Substitutions in an antibody Fv directed at a HicA family toxin

The target, a bacterial HicA family toxin from a type II toxin-antitoxin system, has the sequence: MNPRKETIRLLEAHGFLLARHGGNHDIYFHPETRLTIPVKRHDFDEDDMRYILKEAKIDKNQMGKRKGKK

The starting heavy and light variable domains are: VH: QVKLVESGGGVVQPGRSLRLSCEASGFTSSDDYMHWVRQAPGKGLEWVAVINTRNGEIYYADSVKGRFTISRDNSKNTVFMQMDSLRAEDTAVYYCHRMTDEGDDTFLYWGQGTLVTVSS VL: DIQMTQSPSTLSASVGDRVTITCRASQFIIDDLAWYQQKPGKAPKLLIYKADSLESGVPSRFSGSGSETHFTLTISSLQPDDVATYYCQEYLSLLWTFGQGTKVEIK

Folding the sequences together gives this model.
């Protein structure tokens, strides 16, 4: 799993839009909640992912960890 | 030579309308945000609205939402703000303020301001 | 929305004094912070961008520092020409927020 790619996927799935490119961060913005989330471009790990999803108020269960039923 | 020029200010009675313009020149960036910022007499700076001049996304401050409308004419490098149902508390100098992103840099530009006075 | 809390509201100092103004953000804004000087009847003038970068033509007695949520503007030796109101601004978000201003006076 690429933590940065998954974080961006979850942000976009929850209505965040890429608003602009900052220096070392991409800036995501949610039009309804008005939350602003900076996402760094480099040295992004799972701790960064957990922090961002918490700040964005996204449920941990959507971090790609699903058990299939059968 | 980057330049922003605001126009359209004046004196109007409450309930009337005005249309402000911000004409930009000297910009070479295609991915810009234009903001309106206002300052009431003796008060601080208050953000009013933003438009992304490339994709047309628009956001308003709660104090003006439903009364003010931003629009653009990219062929003239101009952004407009239609101000309807004006109130005394809208009296302010209105600045256009432009942000551009170029690589890792962000540039901040101000116009000179245009005065709007709403009084009986 | 990001909240910008500026302090003090008014500052009175003597010529030659070191003056420090602070600005705190309600969330991480990296270093996307600007400082402005405004004199009565004039448009705001940019002093500092990116928290610590001095705008061209601004006297070197002005400096900015800080990152993340805590920022300062410092005037190393206050001059009469520095009597003005100073504002911080975050520009991380699209919904810009300004500090409420600090009026600097000579006593």
């Amino acid at each position: 799993m690429n933590p940065r790619k998954e974080t961006i996927r979850l942000l976009e799935a929850h209505g965040f839009l890429l608003a602009r490119h900052g220096g070392n961060h991409d800036i995501y913005f949610h039009p309804e909640t008005r939350l602003t989330i900076p996402v760094k471009r480099h040295d992004f790990d799972e701790d960064d992912m957990r922090y961002i999803l918490k700040e964005a108020k996204i449920d941990k269960n959507q971090m790609g960890k699903r058990k299939g039923k059968k | 030579q980057v330049k922003l020029v605001e126009s359209g200010g004046g004196v109007v009675q409450p309930g009337r309308s005005l249309r402000l313009s911000c004409e930009a020149s000297g910009f070479t960036s295609s991915d810009d945000y234009m903001h309106w910022v206002r300052q009431a007499p003796g008060k601080g700076l208050e953000w009013v609205a933003v438009i992304n001049t490339r994709n047309g996304e628009i956001y308003y401050a709660d104090s003006v939402k439903g009364r003010f409308t931003i629009s653009r004419d990219n062929s003239k490098n101009t952004v407009f703000m239609q101000m309807d149902s004006l109130r005394a508390e809208d009296t302010a100098v209105y600045y256009c303020h432009r942000m551009t992103d170029e690589g890792d840099d962000t540039f901040l530009y101000w116009g000179q301001g245009t005065l709007v006075t709403v009084s009986s | 929305d990001i909240q910008m809390t500026q302090s003090p509201s008014t500052l009175s100092a003597s010529v030659g004094d070191r003056v420090t103004i602070t600005c705190r953000a309600s969330q991480f804004i990296i270093d996307d912070l600007a400082w402005y000087q405004q004199k009565p009847g004039k448009a705001p003038k940019l002093l500092i961008y990116k928290a610590d970068s001095l705008e061209s033509g601004v006297p070197s007695r002005f400096s900015g520092s800080g990152s993340e949520t805590h920022f300062t503007l410092t005037i190393s030796s206050l001059q009469p020409d520095d009597v003005a109101t100073y504002y911080c601004q975050e520009y991380l978000s699209l919904l810009w927020t300004f500090g409420q201003g600090t009026k600097v006076e000579i006593k």

The site is mostly β-strand, including Ala19, Arg20, His21, His25, Ile27, Phe29, Arg34, Thr36 and Pro38, with loop residues Gly22, Gly23 and Pro31 alongside. Antibody residues are always marked heavy or light, and all others are the target's. Numbering runs sequentially along each chain and follows no antibody scheme.

At the start, Arg20 forms salt bridges with heavy Asp101 and light Asp32, while Arg34 pairs with heavy Asp62 and light Asp1. Light residues 91 to 95, in CDR-L3, lie across the strands. Each candidate is made from the best design so far, called the parent, and compared with it. All structures and binding changes here are a computational model's predictions, and none has been observed experimentally.

1. Heavy tyrosine 33 to phenylalanine, light tyrosine 91 to arginine and light leucine 92 to isoleucine together make predicted binding far weaker. In the parent, heavy Tyr33 hydrogen-bonds to the Ala19 backbone, and both light residues bond to Arg20 through their main chains. The candidate cannot be placed reliably on the target. Removing a hydroxyl and bringing positive charge near Arg20 are plausible costs, but the effects cannot be separated. The parent stays.

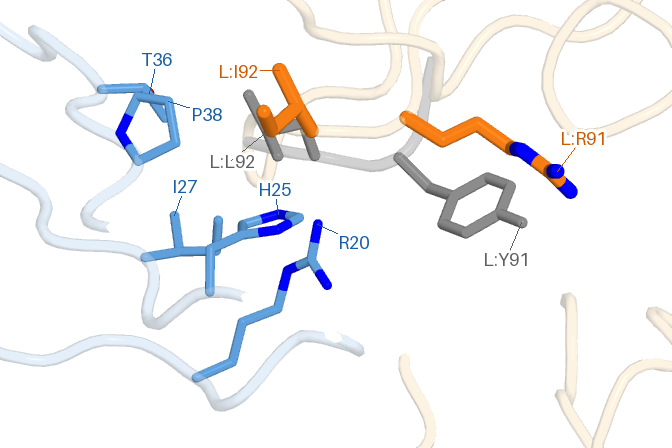
Light leucine 92 to isoleucine and light tyrosine 91 to arginine near Arg20, His25, Ile27, Thr36 and Pro38, with old side chains gray, new ones orange and target residues blue. The close-ups each come from a single predicted structure, whose polar contacts are dashed; the description keeps to bonds found in a majority of the models.

2. Light serine 93 to threonine is computed to be unfavorable. Either side chain rests against Thr36, so the local contacts do not explain the loss. Elsewhere, heavy Lys65 comes close to the similarly charged Arg34, although it is unclear whether this matters. Serine is retained.

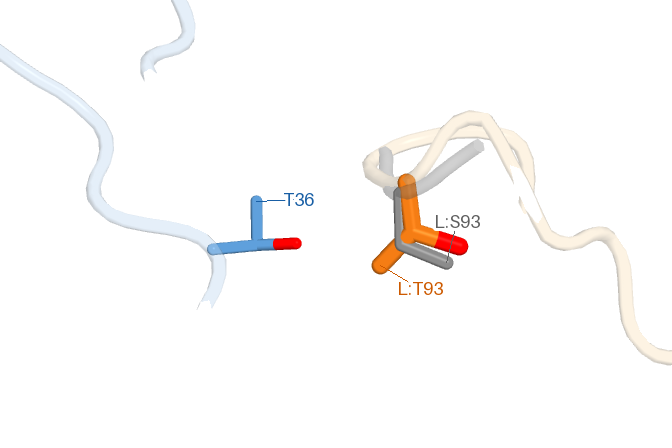
Light serine 93 to threonine beside Thr36.

3. With light leucine 95 to serine, the modelled interaction gets weaker. Leucine packs against both Phe29 and Arg34, whereas serine reaches only Phe29. New packing of heavy Asp104 on Gly23 and light Asp1 on Arg34 does not make up the difference. A small polar group probably covers too little of the aromatic ring and the arginine's hydrocarbon stem, and leucine stays.

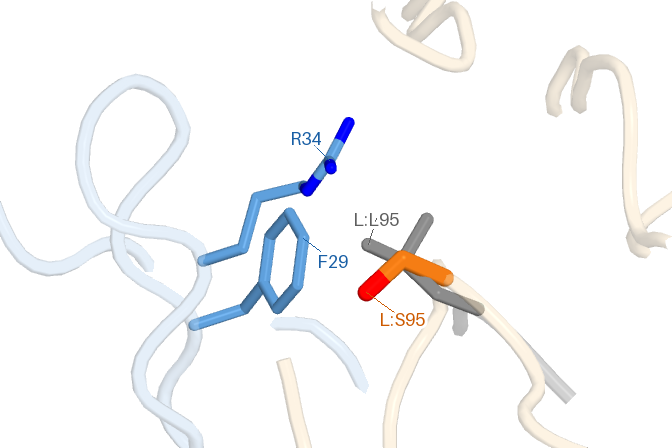
Light leucine 95 to serine with Phe29 and Arg34.

4. Light isoleucine 30 to tyrosine gives a predicted loss. This CDR-L1 position keeps its contact with His25 and now extends to Pro38, but neighboring light Phe28 loses its own contact with that proline. The large ring may crowd this edge of the site, trading one interaction for another. It is not carried forward.

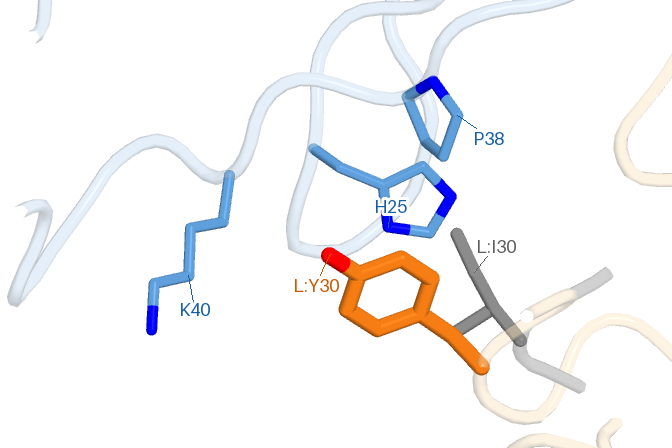
Light isoleucine 30 to tyrosine near His25, Pro38 and Lys40.

5. Heavy methionine 99 to serine leaves predicted binding essentially unchanged. The methionine, in CDR-H3, lies against Arg20, while serine has no persistent partner on the target. Heavy Tyr59 also slips off Pro31, and heavy Lys65 again approaches Arg34. The methionine's packing therefore seems to contribute little, but with no gain the parent is kept.

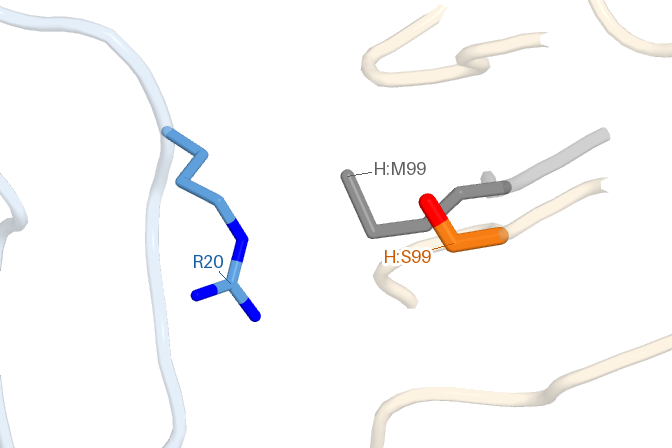
Heavy methionine 99 to serine beside Arg20.

6. Heavy methionine 99 to glutamine, combined with light leucine 94 to isoleucine, makes predicted binding stronger. The glutamine only grazes Arg20, and light residue 94 shifts its packing from Ala19 to Phe29, an aromatic surface well suited to a branched hydrocarbon. Hydrogen bonds appear from the heavy Tyr60 backbone to Arg34 and from light Ser93 to Thr36, although light Phe28 leaves Pro38. The pair may seat the Fv better on the strands, but neither substitution can be credited alone. This candidate becomes the parent.

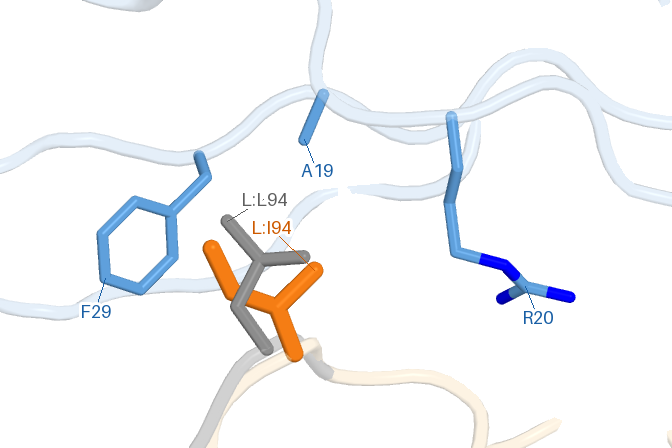
Light leucine 94 to isoleucine among Ala19, Arg20 and Phe29.

7. Heavy tyrosine 59 to glycine, light aspartate 32 to serine and light lysine 50 to aspartate bring a large predicted loss. The tyrosine normally covers Phe29 and Pro31, light Asp32 pairs with Arg20, and the lysine merely brushes Gly23. The model finds no dependable binding arrangement for the candidate. Removing an aromatic contact and a salt bridge at once is a likely cause, and all three substitutions are discarded.

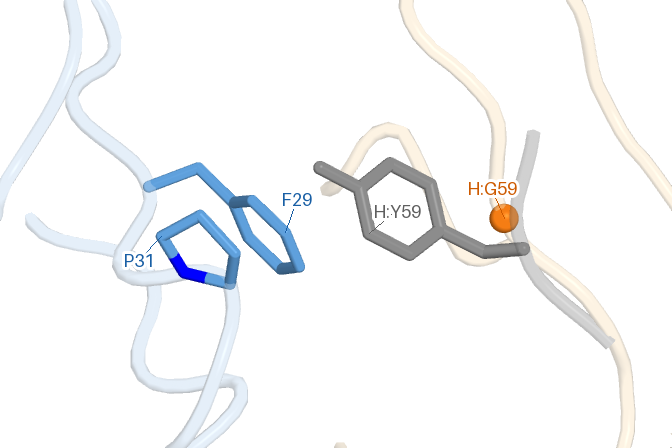
Heavy tyrosine 59 to glycine with Phe29 and Pro31.

8. Light leucine 92 to proline is computed to be strongly unfavorable. Leucine packs against Ile27, Thr36 and Pro38 while its backbone hydrogen-bonds to Arg20, and proline preserves only the Pro38 contact. The bond from light Ser93 to Thr36 and the packing of heavy Tyr59 on Pro31 also go, with a new bond from light Asp32 to His25 as the sole return. Proline's compact ring probably both underfills the space and constrains the loop. Leucine remains.

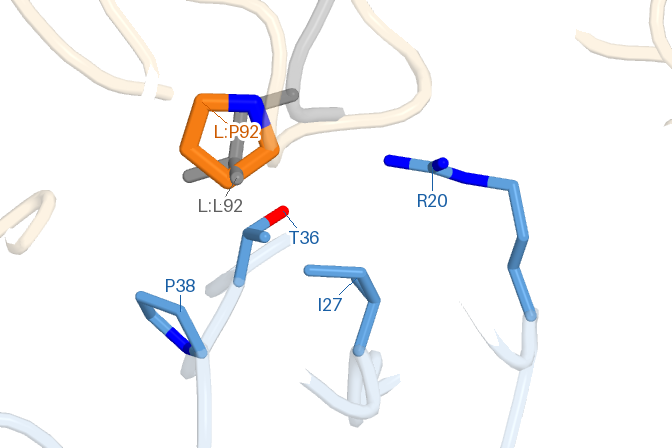
Light leucine 92 to proline among Arg20, Ile27, Thr36 and Pro38.

9. The modelled interaction gets much weaker with heavy glutamine 99 to aspartate, heavy glycine 103 to glutamine and light isoleucine 30 to glutamine. Light Gln30 hydrogen-bonds to His25 but cedes Pro38, which its predecessor touches in this parent, to light Phe28. Heavy residue 103 stays marginal, and heavy Asp99 finds no lasting contact. The salt bridge from heavy Asp101 to Arg20 and the bond from light Ser93 to Thr36 both break, which may account for the loss. The parent is unchanged.

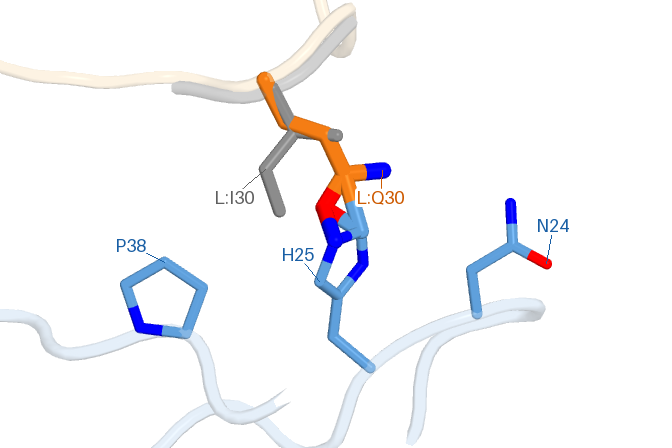
Light isoleucine 30 to glutamine near Asn24, His25 and Pro38.

10. Light leucine 95 to isoleucine yields a predicted gain. Both isomers pack against Phe29 and Arg34, so the contacts alone do not show why. Isoleucine keeps the nonpolar bulk that serine lacks, and branching nearer the backbone may fit this surface more closely. The substitution enters the parent.

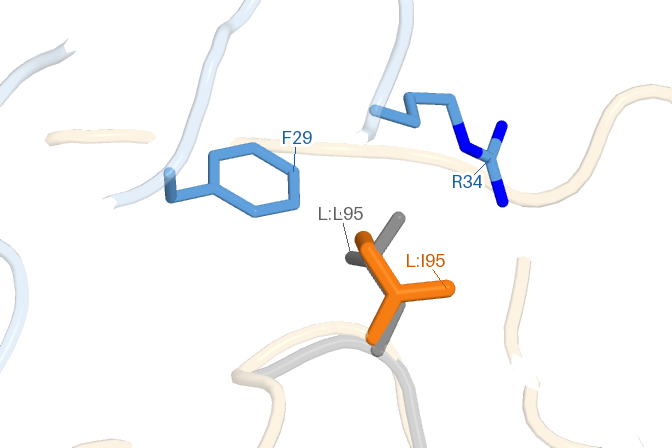
Light leucine 95 to isoleucine against Phe29 and Arg34.

11. Predicted binding is weaker after heavy glutamine 99 to aspartate, light glutamine 27 to threonine and light tyrosine 91 to tryptophan. Tryptophan keeps the backbone bond to Arg20 and adds packing against it, yet that arginine loses its salt bridge to heavy Asp101 and a hydrogen bond to heavy Thr106. The shorter light Thr27 gives up a bond to the Thr36 backbone and only skims Glu55. Heavy Asp99 again has no steady partner. Both candidates carrying it lose the same salt bridge, which suggests that it disturbs CDR-H3, though it is never tested alone. None of the three is kept.

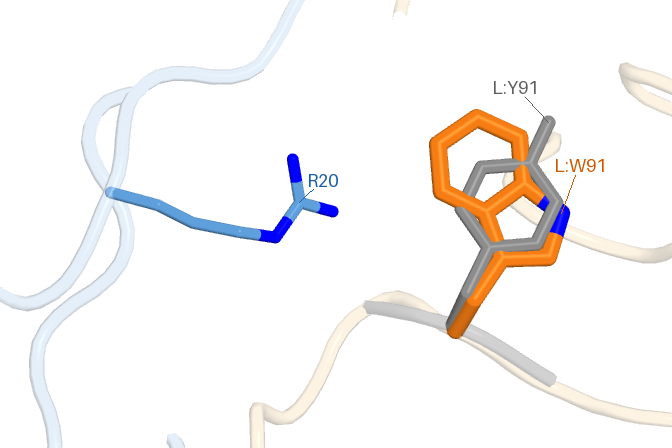
Light tyrosine 91 to tryptophan beside Arg20.

12. Heavy glutamate 57 to leucine, heavy glutamine 99 to methionine and light isoleucine 95 to methionine are together computed to be unfavorable. Heavy residue 57 loses a faint contact with Leu17, heavy residue 99 still just grazes Arg20, and light Met95 still meets Phe29 and Arg34. The clearer changes are indirect, as the hydrogen bonds from heavy Tyr60 to Arg34 and light Ser93 to Thr36 disappear. A small shift in seating may be responsible, and the parent stands.

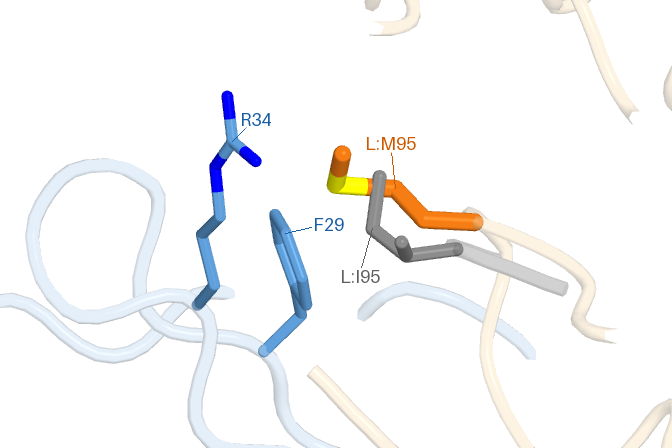
Light isoleucine 95 to methionine with Phe29 and Arg34.

13. A predicted loss follows heavy tyrosine 33 to threonine, heavy tyrosine 59 to proline and light aspartate 32 to threonine. The smaller heavy residues give up the hydrogen bond and packing at Ala19 and the cover over Phe29 and Pro31. Neutral light Thr32 cannot form a salt bridge and scarcely reaches Arg20. Heavy Glu57 moves against Pro31, evidently too little to offset these losses, and the candidate is set aside.

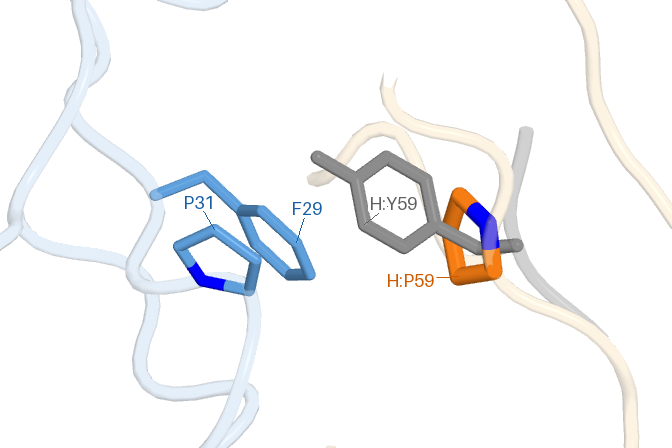
Heavy tyrosine 59 to proline near Phe29 and Pro31.

14. With heavy glutamate 57 to alanine, heavy aspartate 104 to glycine and light isoleucine 30 to valine, the modelled interaction gets stronger. Valine packs on both His25 and Pro38, where this parent's isoleucine meets only His25. Alanine drops the faint Leu17 contact, and glycine surrenders packing on Gly23 and a salt bridge to Arg41, only brushing Gly22 and Gly23. The smaller side chains may let the surfaces settle together, but the contacts explain the gain only partly and no substitution is isolated. All three pass into the parent.

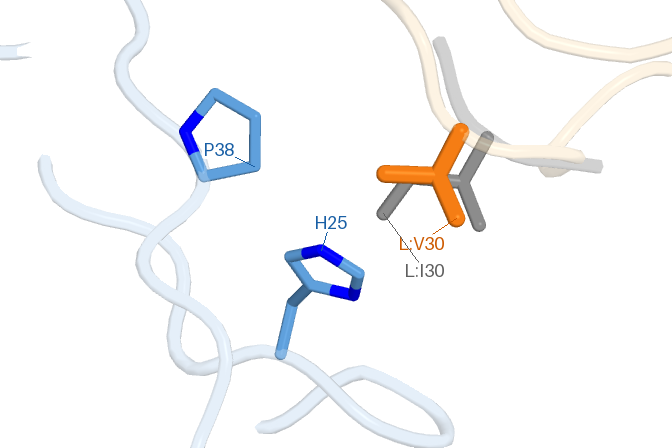
Light isoleucine 30 to valine against His25 and Pro38.

15. Heavy tyrosine 33 to isoleucine, heavy aspartate 101 to tyrosine and light phenylalanine 28 to leucine weaken predicted binding. Heavy Ile33 leaves Ala19 for Arg20, and heavy Asn52 takes over the bond to the Ala19 backbone. Heavy Tyr101 keeps the packing on His21, adds Gly22 and hydrogen-bonds to Arg41, but forfeits the Arg20 salt bridge. Light residue 28 moves from Pro38 to Tyr51. The new contacts seem a poor exchange for the old, and the parent is retained.

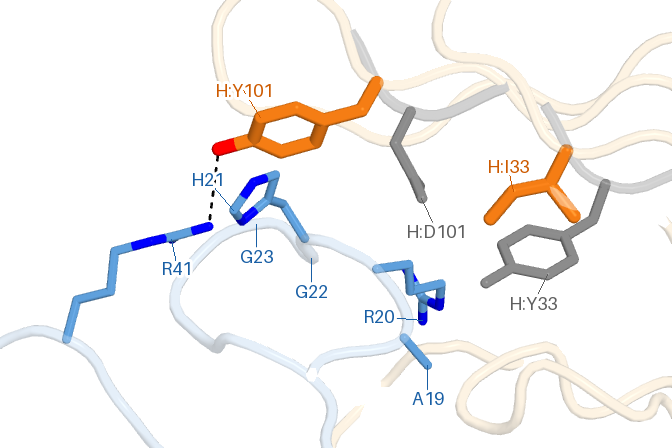
Heavy aspartate 101 to tyrosine and heavy tyrosine 33 to isoleucine near Ala19, Arg20, His21, Gly22, Gly23 and Arg41.

16. Light phenylalanine 28 to threonine, light lysine 50 to valine and light leucine 92 to asparagine make predicted binding far weaker. In the parent, the phenylalanine and leucine both lie on Pro38, the leucine also meets Ile27 and Thr36, and the lysine hardly reaches Gly23. No trustworthy complex emerges for the candidate. Putting polar groups on a largely nonpolar patch is a plausible cause, consistent with the importance of light Leu92 in candidate 8. The parent stays.

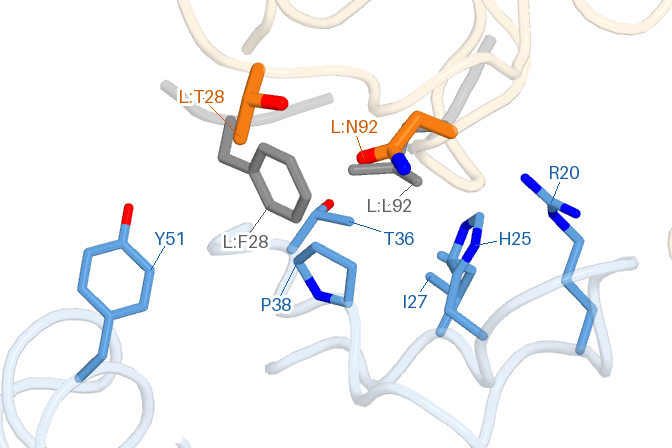
Light leucine 92 to asparagine and light phenylalanine 28 to threonine near Arg20, His25, Ile27, Thr36, Pro38 and Tyr51.

Candidate 14 is the best design overall, with a confidently modelled interface and predicted binding far stronger than at the start. It carries heavy Ala57, Gln99 and Gly104 and light Val30, Ile94 and Ile95, and its sequences are: VH: QVKLVESGGGVVQPGRSLRLSCEASGFTSSDDYMHWVRQAPGKGLEWVAVINTRNGAIYYADSVKGRFTISRDNSKNTVFMQMDSLRAEDTAVYYCHRQTDEGGDTFLYWGQGTLVTVSS VL: DIQMTQSPSTLSASVGDRVTITCRASQFIVDDLAWYQQKPGKAPKLLIYKADSLESGVPSRFSGSGSETHFTLTISSLQPDDVATYYCQEYLSIIWTFGQGTKVEIK

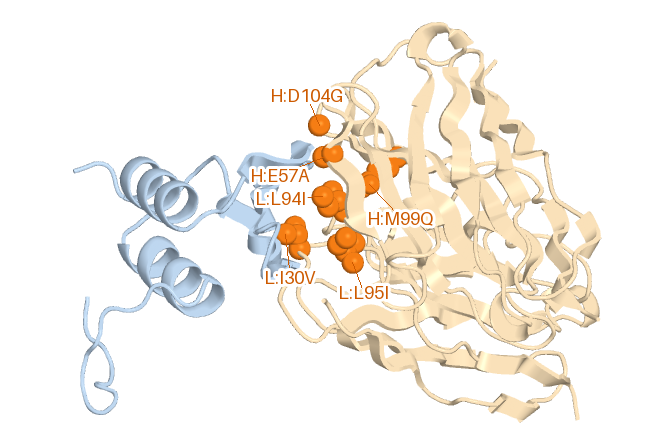
The final complex, with the target pale blue, the Fv pale orange and side chains that differ from the start as orange spheres.

Against this target, the predictions favor acidic partners for two arginines and closely fitted nonpolar side chains across the strands. Arg20 takes heavy Asp101 and light Asp32, supported by hydrogen bonds from heavy Thr106 and the backbone of light residues 91 and 92. Arg34 takes heavy Asp62, light Asp1 and the heavy Tyr60 backbone. Light position 92 suits leucine over Ile27, Thr36 and Pro38, light 95 prefers isoleucine against Phe29 and Arg34, and light 93 prefers serine at Thr36. With less direct evidence, the predictions also favor light Ile94, Val30, Phe28 and Gln27, tyrosines at heavy 33 and 59, and small residues at heavy 57 and 104.

They disfavor proline at light 92, threonine at light 93, serine at light 95 and a bulky ring at light 30. Combinations that strip the heavy tyrosines or place aspartate at heavy 99 also fare poorly in the model, as does every candidate that breaks a salt bridge to Arg20, even when it gains contacts elsewhere.